# Designing a minibinder against a type III effector

The target was a type III effector from Gammaproteobacteria, or possibly one domain of it. Its binding site consisted mainly of β-strands, bordered by loops and part of a helix.

Target sequence: MPVVTDNMTACIAVACAAERSDPYTGERMPGAQVRVFHLLPFNHEELQPENIIASIRDYIHDVRAKGLTMRVAMYGGDRVGDFSVSTAEALEDLFENEAIPVEFNETCANRNSEALLGAVILNDYSTQFIKQLVAA

Starting binder, 67 residues: MKNYYEYQVVLQVEDGKPKRLTAKLEGSSEKQKKRLIREFLLAVKKQLGIPISEKEIKELIKEAMKQ

The two are predicted to dock like this:
């Protein structure tokens, strides 16, 4: 399911892009990775912000162990939903504490829109996030 | 049980051309998956200026729907 309006707007998507660069020249190298987490606020009583944070933190550590440099983008959630707000705040704290750049943070906005969050790995081994509002 | 679904649409571009699309959309029907992949590719075309023909879109979707 994409990030959608109404009951689905409580979901937050976190896109992670990790790039490999030559440590001496700074040139991008093969090995970029992209992963998107689609966080589910209503489906299960075991879905707690702490578990979500731990999963993404583990991924940050895995990415770093491979020598990759990561950045993130976030979209979705409901500005009046306790789960959405607490999760977005916890994610912001995580990325700040881990020194992970946030390219954009469009969480818990006033507007409820379906959107796709994805990524492109380009021929120069860079990455680009794609956020696209989708028709209802 | 994990507290997220995997939800990824990733296009690899080589020499200015789309080469491989990876799509993992847990919980989506086959019809929804195709629609989302199409919307993603159209967004790539519009936002990044990467030329992707209708024929290429159909072939990338077909490949992505296979295991």
């Amino acid at each position: 399911m994409p990030v959608v309006t109404d009951n689905m707007t409580a979901c937050i998507a976190v896109a992670c892009a990790a790039e490999r660069s030559d440590p001496y020249t700074g040139e991008r190298m093969p090995g970029a990775q992209v992963r998107v987490f689609h966080l589910l606020p209503f489906n299960h009583e075991e879905l707690q912000p702490e578990n979500i944070i731990a999963s993404i933190r583990d991924y940050i550590h895995d990415v770093r162990a491979k020598g990759l440099t990561m950045r993130v983008a976030m979209y979705g959630g409901d500005r009046v939903g306790d789960f959405s707000v607490s999760t977005a705040e916890a994610l912001e704290d995580l990325f700040e504490n881990e020194a992970i750049p946030v390219e954009f943070n469009e969480t818990c906005a006033n507007r409820n829109s379906e959107a796709l969050l994805g990524a492109v790995i380009l021929n120069d081994y860079s990455t680009q996030f794609i956020k696209q509002l989708v028709a209802a | 049980m994990k507290n997220y679904y995997e939800y990824q649409v990733v296009l690899q571009v080589e020499d200015g051309k789309p080469k491989r699309l990876t799509a993992k959309l847990e919980g989506s029907s086959e019809k929804q998956k195709k629609r989302l992949i199409r919307e993603f590719l159209l967004a790539v075309k519009k936002q990044l200026g990467i030329p992707i023909s209708e024929k290429e879109i159909k072939e990338l979707i077909k490949e992505a729907m296979k295991q």

All structures and binding effects described here were computed, and none was measured.

In the starting model, the binder's first strand formed backbone hydrogen bonds with two stretches of the target, one at Val36 and His38 and the other at Ala119, Ile121 and Asn123. The binder's helix lay against target residues including Leu116, Val120 and Ile130. Each trial introduced one or two mutations into the best design so far, called the baseline.

## The paired strand and the helix

In trial 1, predicted binding after mutating glutamine 12 to glutamate was on par with the baseline. Both side chains rested against target Ile121. They are nearly the same shape, which suggested that this contact was indifferent to the added charge. The mutation was not kept.

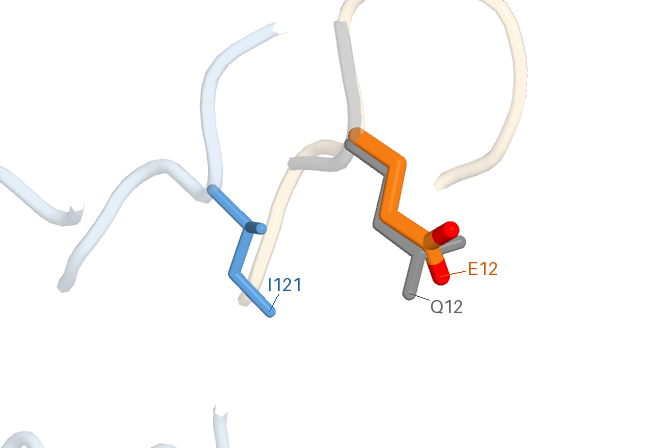
Glutamine 12 to glutamate beside target Ile121, with the old side chain gray, the new one orange and the target blue. These views use one predicted model apiece and draw its polar contacts as dashes; the text goes by what most predictions agree on, which may be fewer bonds.

Trial 2 changed valine 9 to alanine, with essentially no effect on affinity expected. Either residue made a backbone hydrogen bond with target Ala119. That bond uses no side-chain atoms, which probably explained why two methyl groups could be spared. Valine stayed.

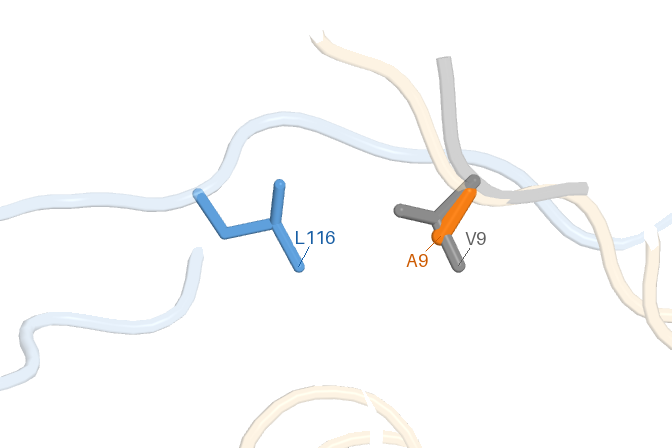
Valine 9 to alanine, shown with target Leu116.

Arginine 35 to histidine, in trial 3, gave a binder predicted to be about as good as the baseline. Both chains had an Arg35; the binder's sat in its helix and only grazed target Glu114, Val134 and Ala135. Histidine brushed Ala135 alone, but there had apparently been little to lose. The baseline was unchanged.

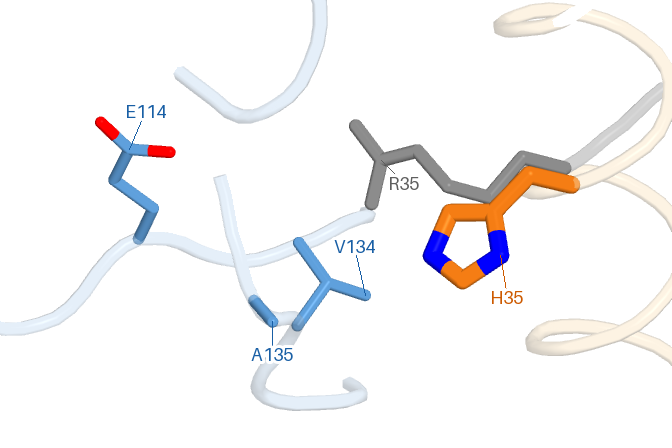
Binder arginine 35 to histidine, with target Glu114, Val134 and Ala135.

Trial 4 evaluated valine 44 to threonine, which neither helped nor hurt computed binding. From the helix, valine touched target Val120 and Ile130, whereas threonine reached only Val120. Threonine keeps valine's branched shape with a hydroxyl in place of one methyl, and that resemblance may have sufficed. It was not adopted.

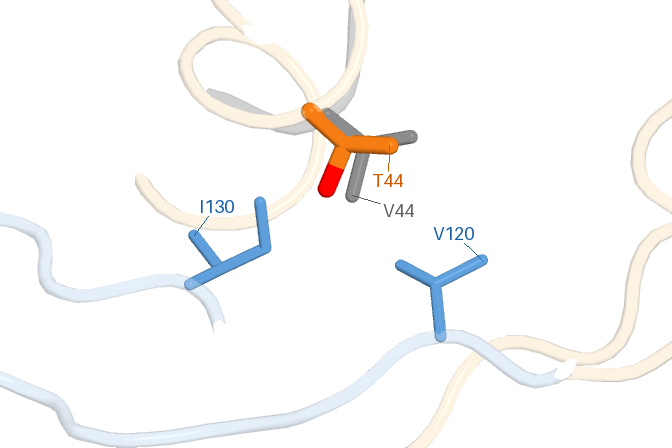
Valine 44 to threonine, with target Val120 and Ile130.

Versus the baseline, arginine 35 to alanine in trial 5 was predicted to bind about equally well. Alanine gave up the glancing contacts with target Glu114, Val134 and Ala135 and made no lasting ones of its own. As with histidine, this implied that the binder's arginine contributed little here. The starting design remained the baseline.

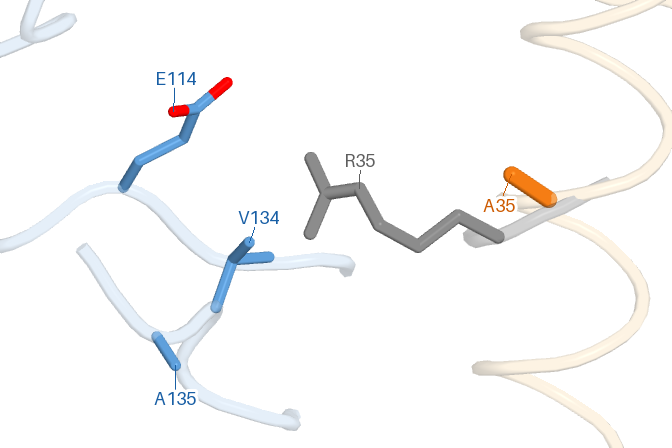
Binder arginine 35 to alanine, with target Glu114, Val134 and Ala135.

## The middle of the strand

In trial 6, predicted binding after mutating glutamine 8 to threonine was far better than that of the baseline. Glutamine had hydrogen-bonded to the backbone of target Val34; threonine bonded to the backbone of target Val36 and lay against target Arg35. Threonine branches at its β-carbon and favors extended backbones, so it may have steadied the strand while holding its hydroxyl near the target. The gain came despite lost contacts, including hydrogen bonds from binder Tyr4 to target Arg35 and from binder Val13 to target Asn123. Thr8 entered the baseline.

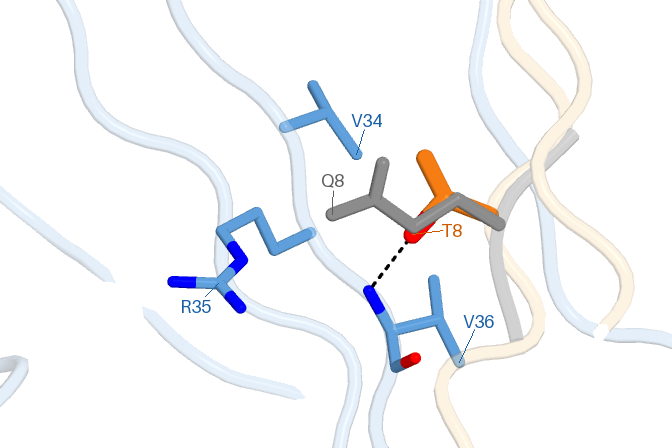
Glutamine 8 to threonine, with target Val34, Arg35 and Val36.

Trial 7 changed valine 9 to tyrosine, and the expected effect on affinity was strongly detrimental. Tyrosine preserved the backbone bond to target Ala119 and added contacts with target Leu116 and Gly118, while binder Thr8 lost touch with target Arg35. Since alanine had been tolerated, the ring was plausibly too bulky: a side chain can gain contacts while disturbing its neighbors. Valine was retained.

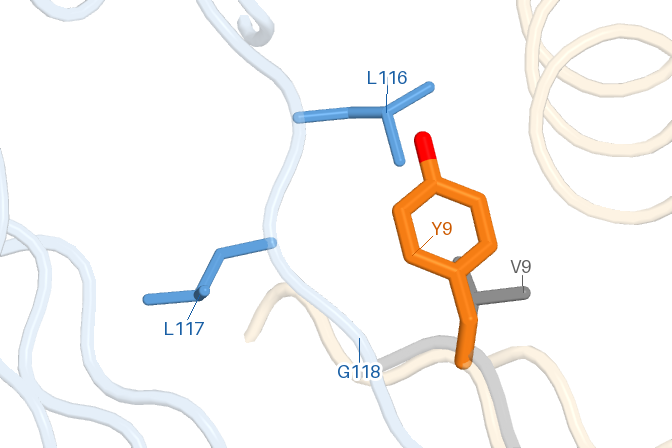
Valine 9 to tyrosine, with target Leu116, Leu117 and Gly118.

## The two ends of the strand

Tyrosine 5 to arginine together with glutamine 32 to glutamate, in trial 8, gave a binder predicted to be better than the baseline. Arginine kept the backbone hydrogen bond to target His38 but lacked, in this model, tyrosine's packing against target Pro2 and Leu40. Binder position 32, in the helix, had no persistent target contact before or after. The contacts did not explain the gain, and neither mutation could be credited alone. Both were carried forward.

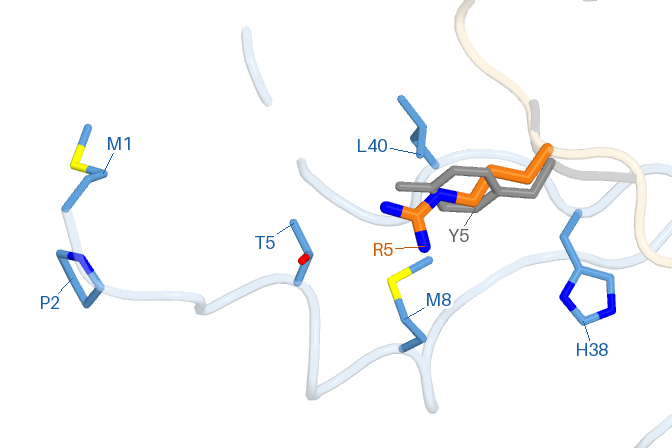
Tyrosine 5 to arginine, with target residues including Pro2, Met8, His38 and Leu40.

Trial 9 evaluated glycine 16 to glutamine, which badly hurt modelled binding. Glycine, in the loop after the strand, had lightly touched target Asn123, while glutamine found no stable partner. Farther away, binder Tyr7 lost its backbone bond to target Val36, and binder Tyr4 and Thr8 lost contact with target Leu39 and Arg35, respectively. Glycine permits backbone angles that other residues resist, so replacing it may have strained the loop and disturbed the strand. Glycine stayed.

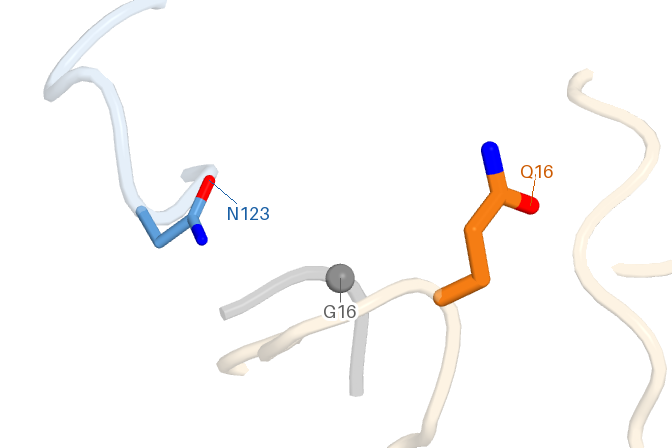
Glycine 16 to glutamine, with target Asn123.

Versus the baseline, tyrosine 4 to asparagine plus glutamate 14 to serine in trial 10 was predicted to bind far worse. Tyrosine had nestled against target Phe37, Leu39 and Ser55, whereas asparagine only skimmed target Ala10, Leu40 and Phe42. The binder shifted, and its Asn3 and Arg5 lost their backbone bonds to target Leu40 and His38. Position 14 grazed target Asn123 either way, making the missing ring the likelier cause, although the mutations were not separated. Neither was kept.

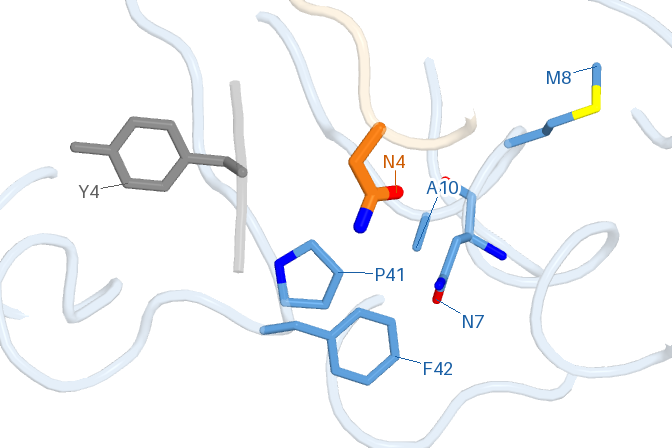
Tyrosine 4 to asparagine, with the old binder laid onto the new pose and target Asn7, Met8, Ala10, Pro41 and Phe42 drawn.

## Around target Arg35 and along the helix face

In trial 11, predicted binding after mutating glutamate 6 to lysine was far worse than that of the baseline. Glutamate had reached from the strand to form a salt bridge with target Arg35. With lysine, the binder could not be placed reliably, so there were no new contacts to interpret. Putting a positive charge beside the arginine presumably turned attraction into repulsion. The mutation was discarded.

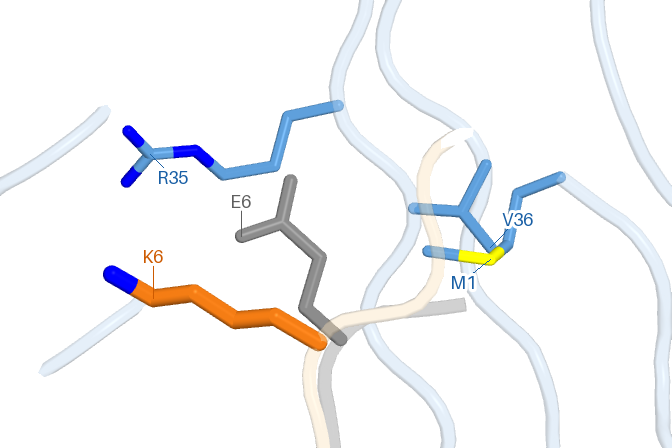
Glutamate 6 to lysine, with target Met1, Arg35 and Val36.

Trial 12 combined glycine 16 to asparagine with phenylalanine 40 to serine, and the expected effect on affinity was severely detrimental. No dependable binding arrangement emerged. Phenylalanine had projected from the helix onto target Leu116, Gly118, Ala119 and Ile130, a nonpolar patch that small, polar serine would cover poorly. However, replacing the loop glycine near target Asn123 had already been costly once, so either mutation or both could have been responsible. Both were dropped.

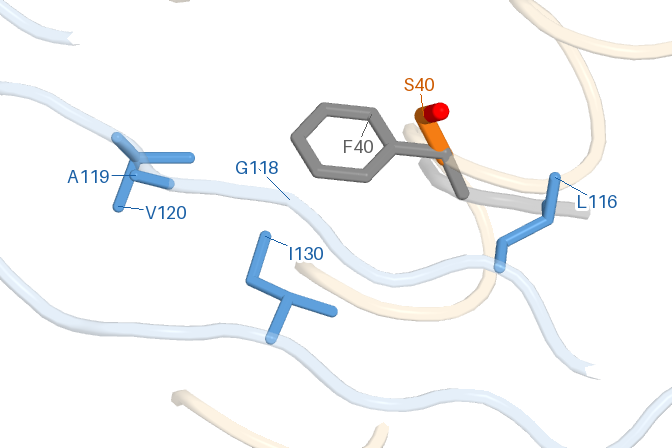
Phenylalanine 40 to serine, with target Leu116, Gly118, Ala119, Val120 and Ile130.

Glutamate 6 to glutamine, in trial 13, gave a binder predicted to be poorer than the baseline. Glutamine still touched target Arg35 but could not form the salt bridge, and binder Thr8 lost its contact with that arginine. Because glutamine preserves glutamate's shape, this pointed to the charge itself, whose removal cost less than its reversal. Glutamate stayed.

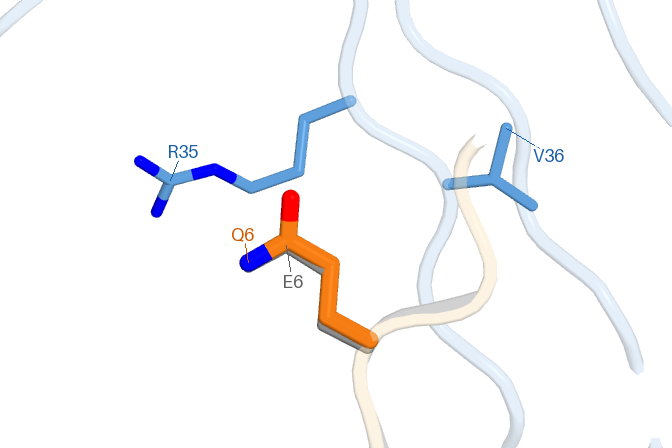
Glutamate 6 to glutamine, with target Arg35 and Val36.

Trial 14 evaluated glutamate 6 to leucine, which greatly hurt computed binding. The salt bridge to target Arg35 gave way to a faint contact with target His38. The binder moved, its Asn3 losing the backbone bond to target Leu40 and its Tyr4 leaving target Phe37. Leucine offers an arginine neither charge nor a polar group, which may be why it fared worse than glutamine. It was not kept.

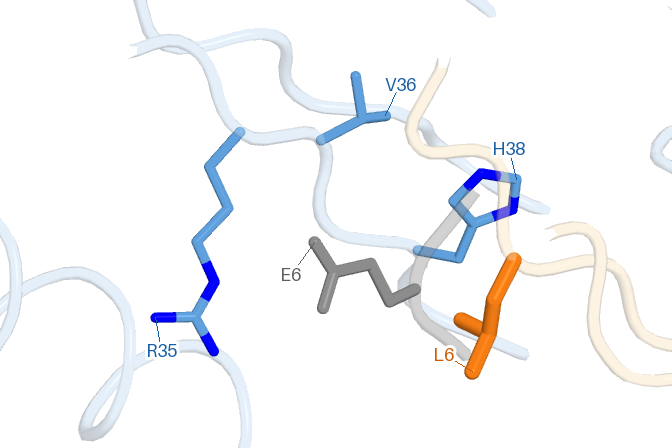
Glutamate 6 to leucine, with target Arg35, Val36 and His38.

Versus the baseline, tyrosine 4 to arginine plus glutamate 6 to lysine in trial 15 was predicted to bind far worse. The pair removed both the ring against target Phe37 and the charge partner of target Arg35, and the binder's placement became uncertain. Lysine alone had already done as much, so little could be learned about arginine at position 4. The baseline stood.

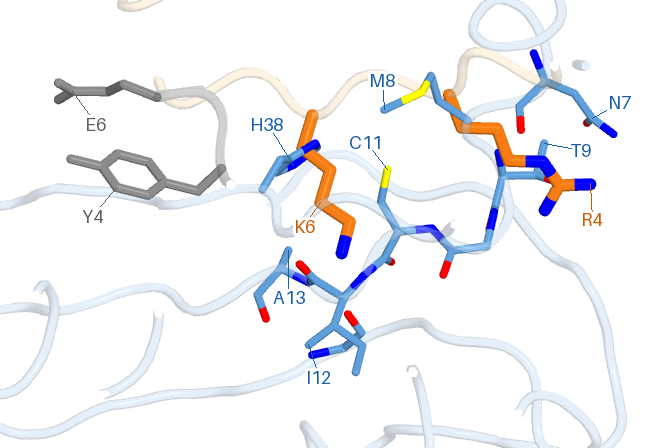
Tyrosine 4 to arginine and glutamate 6 to lysine, laid onto the earlier design's pose, with target residues including Met8, Ala10, His38 and Tyr75.

## The aromatic positions of the strand

In trial 16, predicted binding after mutating tyrosine 4 to tryptophan was better than that of the baseline. Tryptophan kept the contacts with target Phe37 and Ser55, exchanged Leu39 for Asn51 and Ile52 in the target's helix, and added a hydrogen bond to Ser55. Its larger ring system, which carries an NH donor, seemed to suit this partly polar surface. Binder Met1 and Asn3 also gained hydrogen bonds to target Asn51 and Ile52, respectively, and binder Arg35 formed a salt bridge with target Glu114. Trp4 joined the baseline.

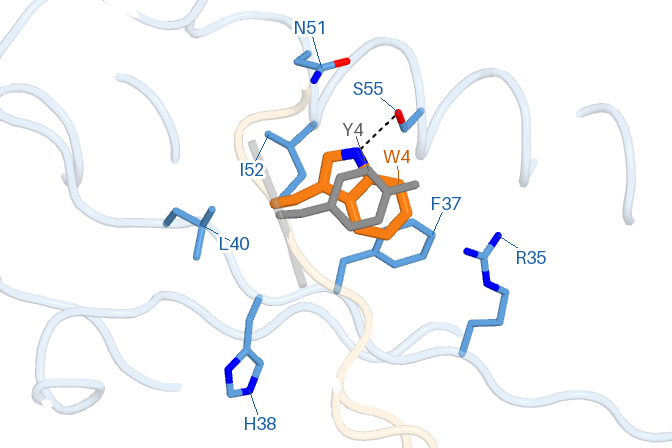
Tyrosine 4 to tryptophan, with target residues including Phe37, Asn51, Ile52 and Ser55.

Trial 17 changed tyrosine 7 to threonine, with no appreciable effect on affinity expected. Both residues made the backbone bond to target Val36 and leaned on target His38, so the ring appeared dispensable. Some contacts were gained elsewhere, while the salt bridge from binder Arg35 to target Glu114 disappeared. Tyrosine was retained.

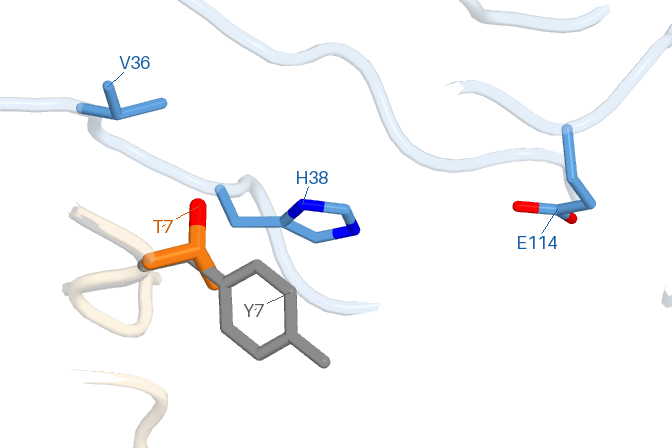
Tyrosine 7 to threonine, with target Val36, His38 and Glu114.

## The interface as a whole

The best design came from trial 16 and was predicted to bind far better than the start, with a confidently modelled interface. It carried tyrosine 4 to tryptophan, tyrosine 5 to arginine, glutamine 8 to threonine and glutamine 32 to glutamate.

Final binder: MKNWREYTVVLQVEDGKPKRLTAKLEGSSEKEKKRLIREFLLAVKKQLGIPISEKEIKELIKEAMKQ

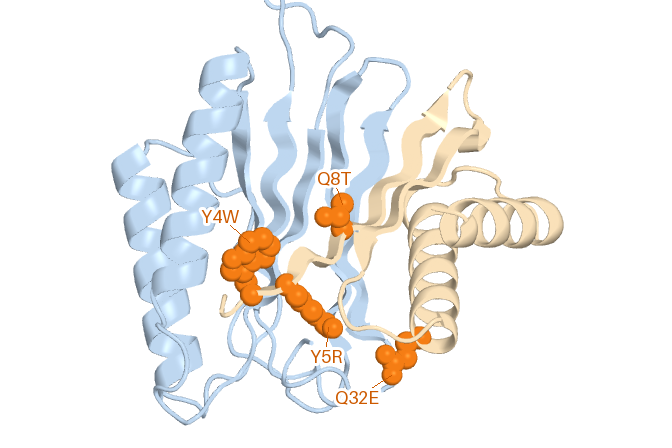
The final complex, with the target pale blue, the binder pale orange and the side chains that differ from the start as orange spheres.

The predictions favored a binder strand paired through its backbone with target Val36, His38, Ala119 and Ile121. On that strand they favored a large aromatic at position 4, with tryptophan reaching target Phe37 and the neighboring helix; a negative charge at position 6, facing target Arg35; and threonine at position 8, bonded to the backbone of target Val36. Binder Arg5 and Glu32 were supported only as a pair. The binder's helix covered nonpolar target surface with Phe40, Val44 and Leu48, although the need for Phe40 was never tested alone.

Binder positions 7, 12, 35 and 44 tolerated the substitutions tried, as position 9 tolerated alanine. The predictions argued against a neutral or positive residue at position 6, a bulky ring at position 9 and replacement of Gly16, and, less certainly, against small polar residues in place of the rings at positions 4 and 40.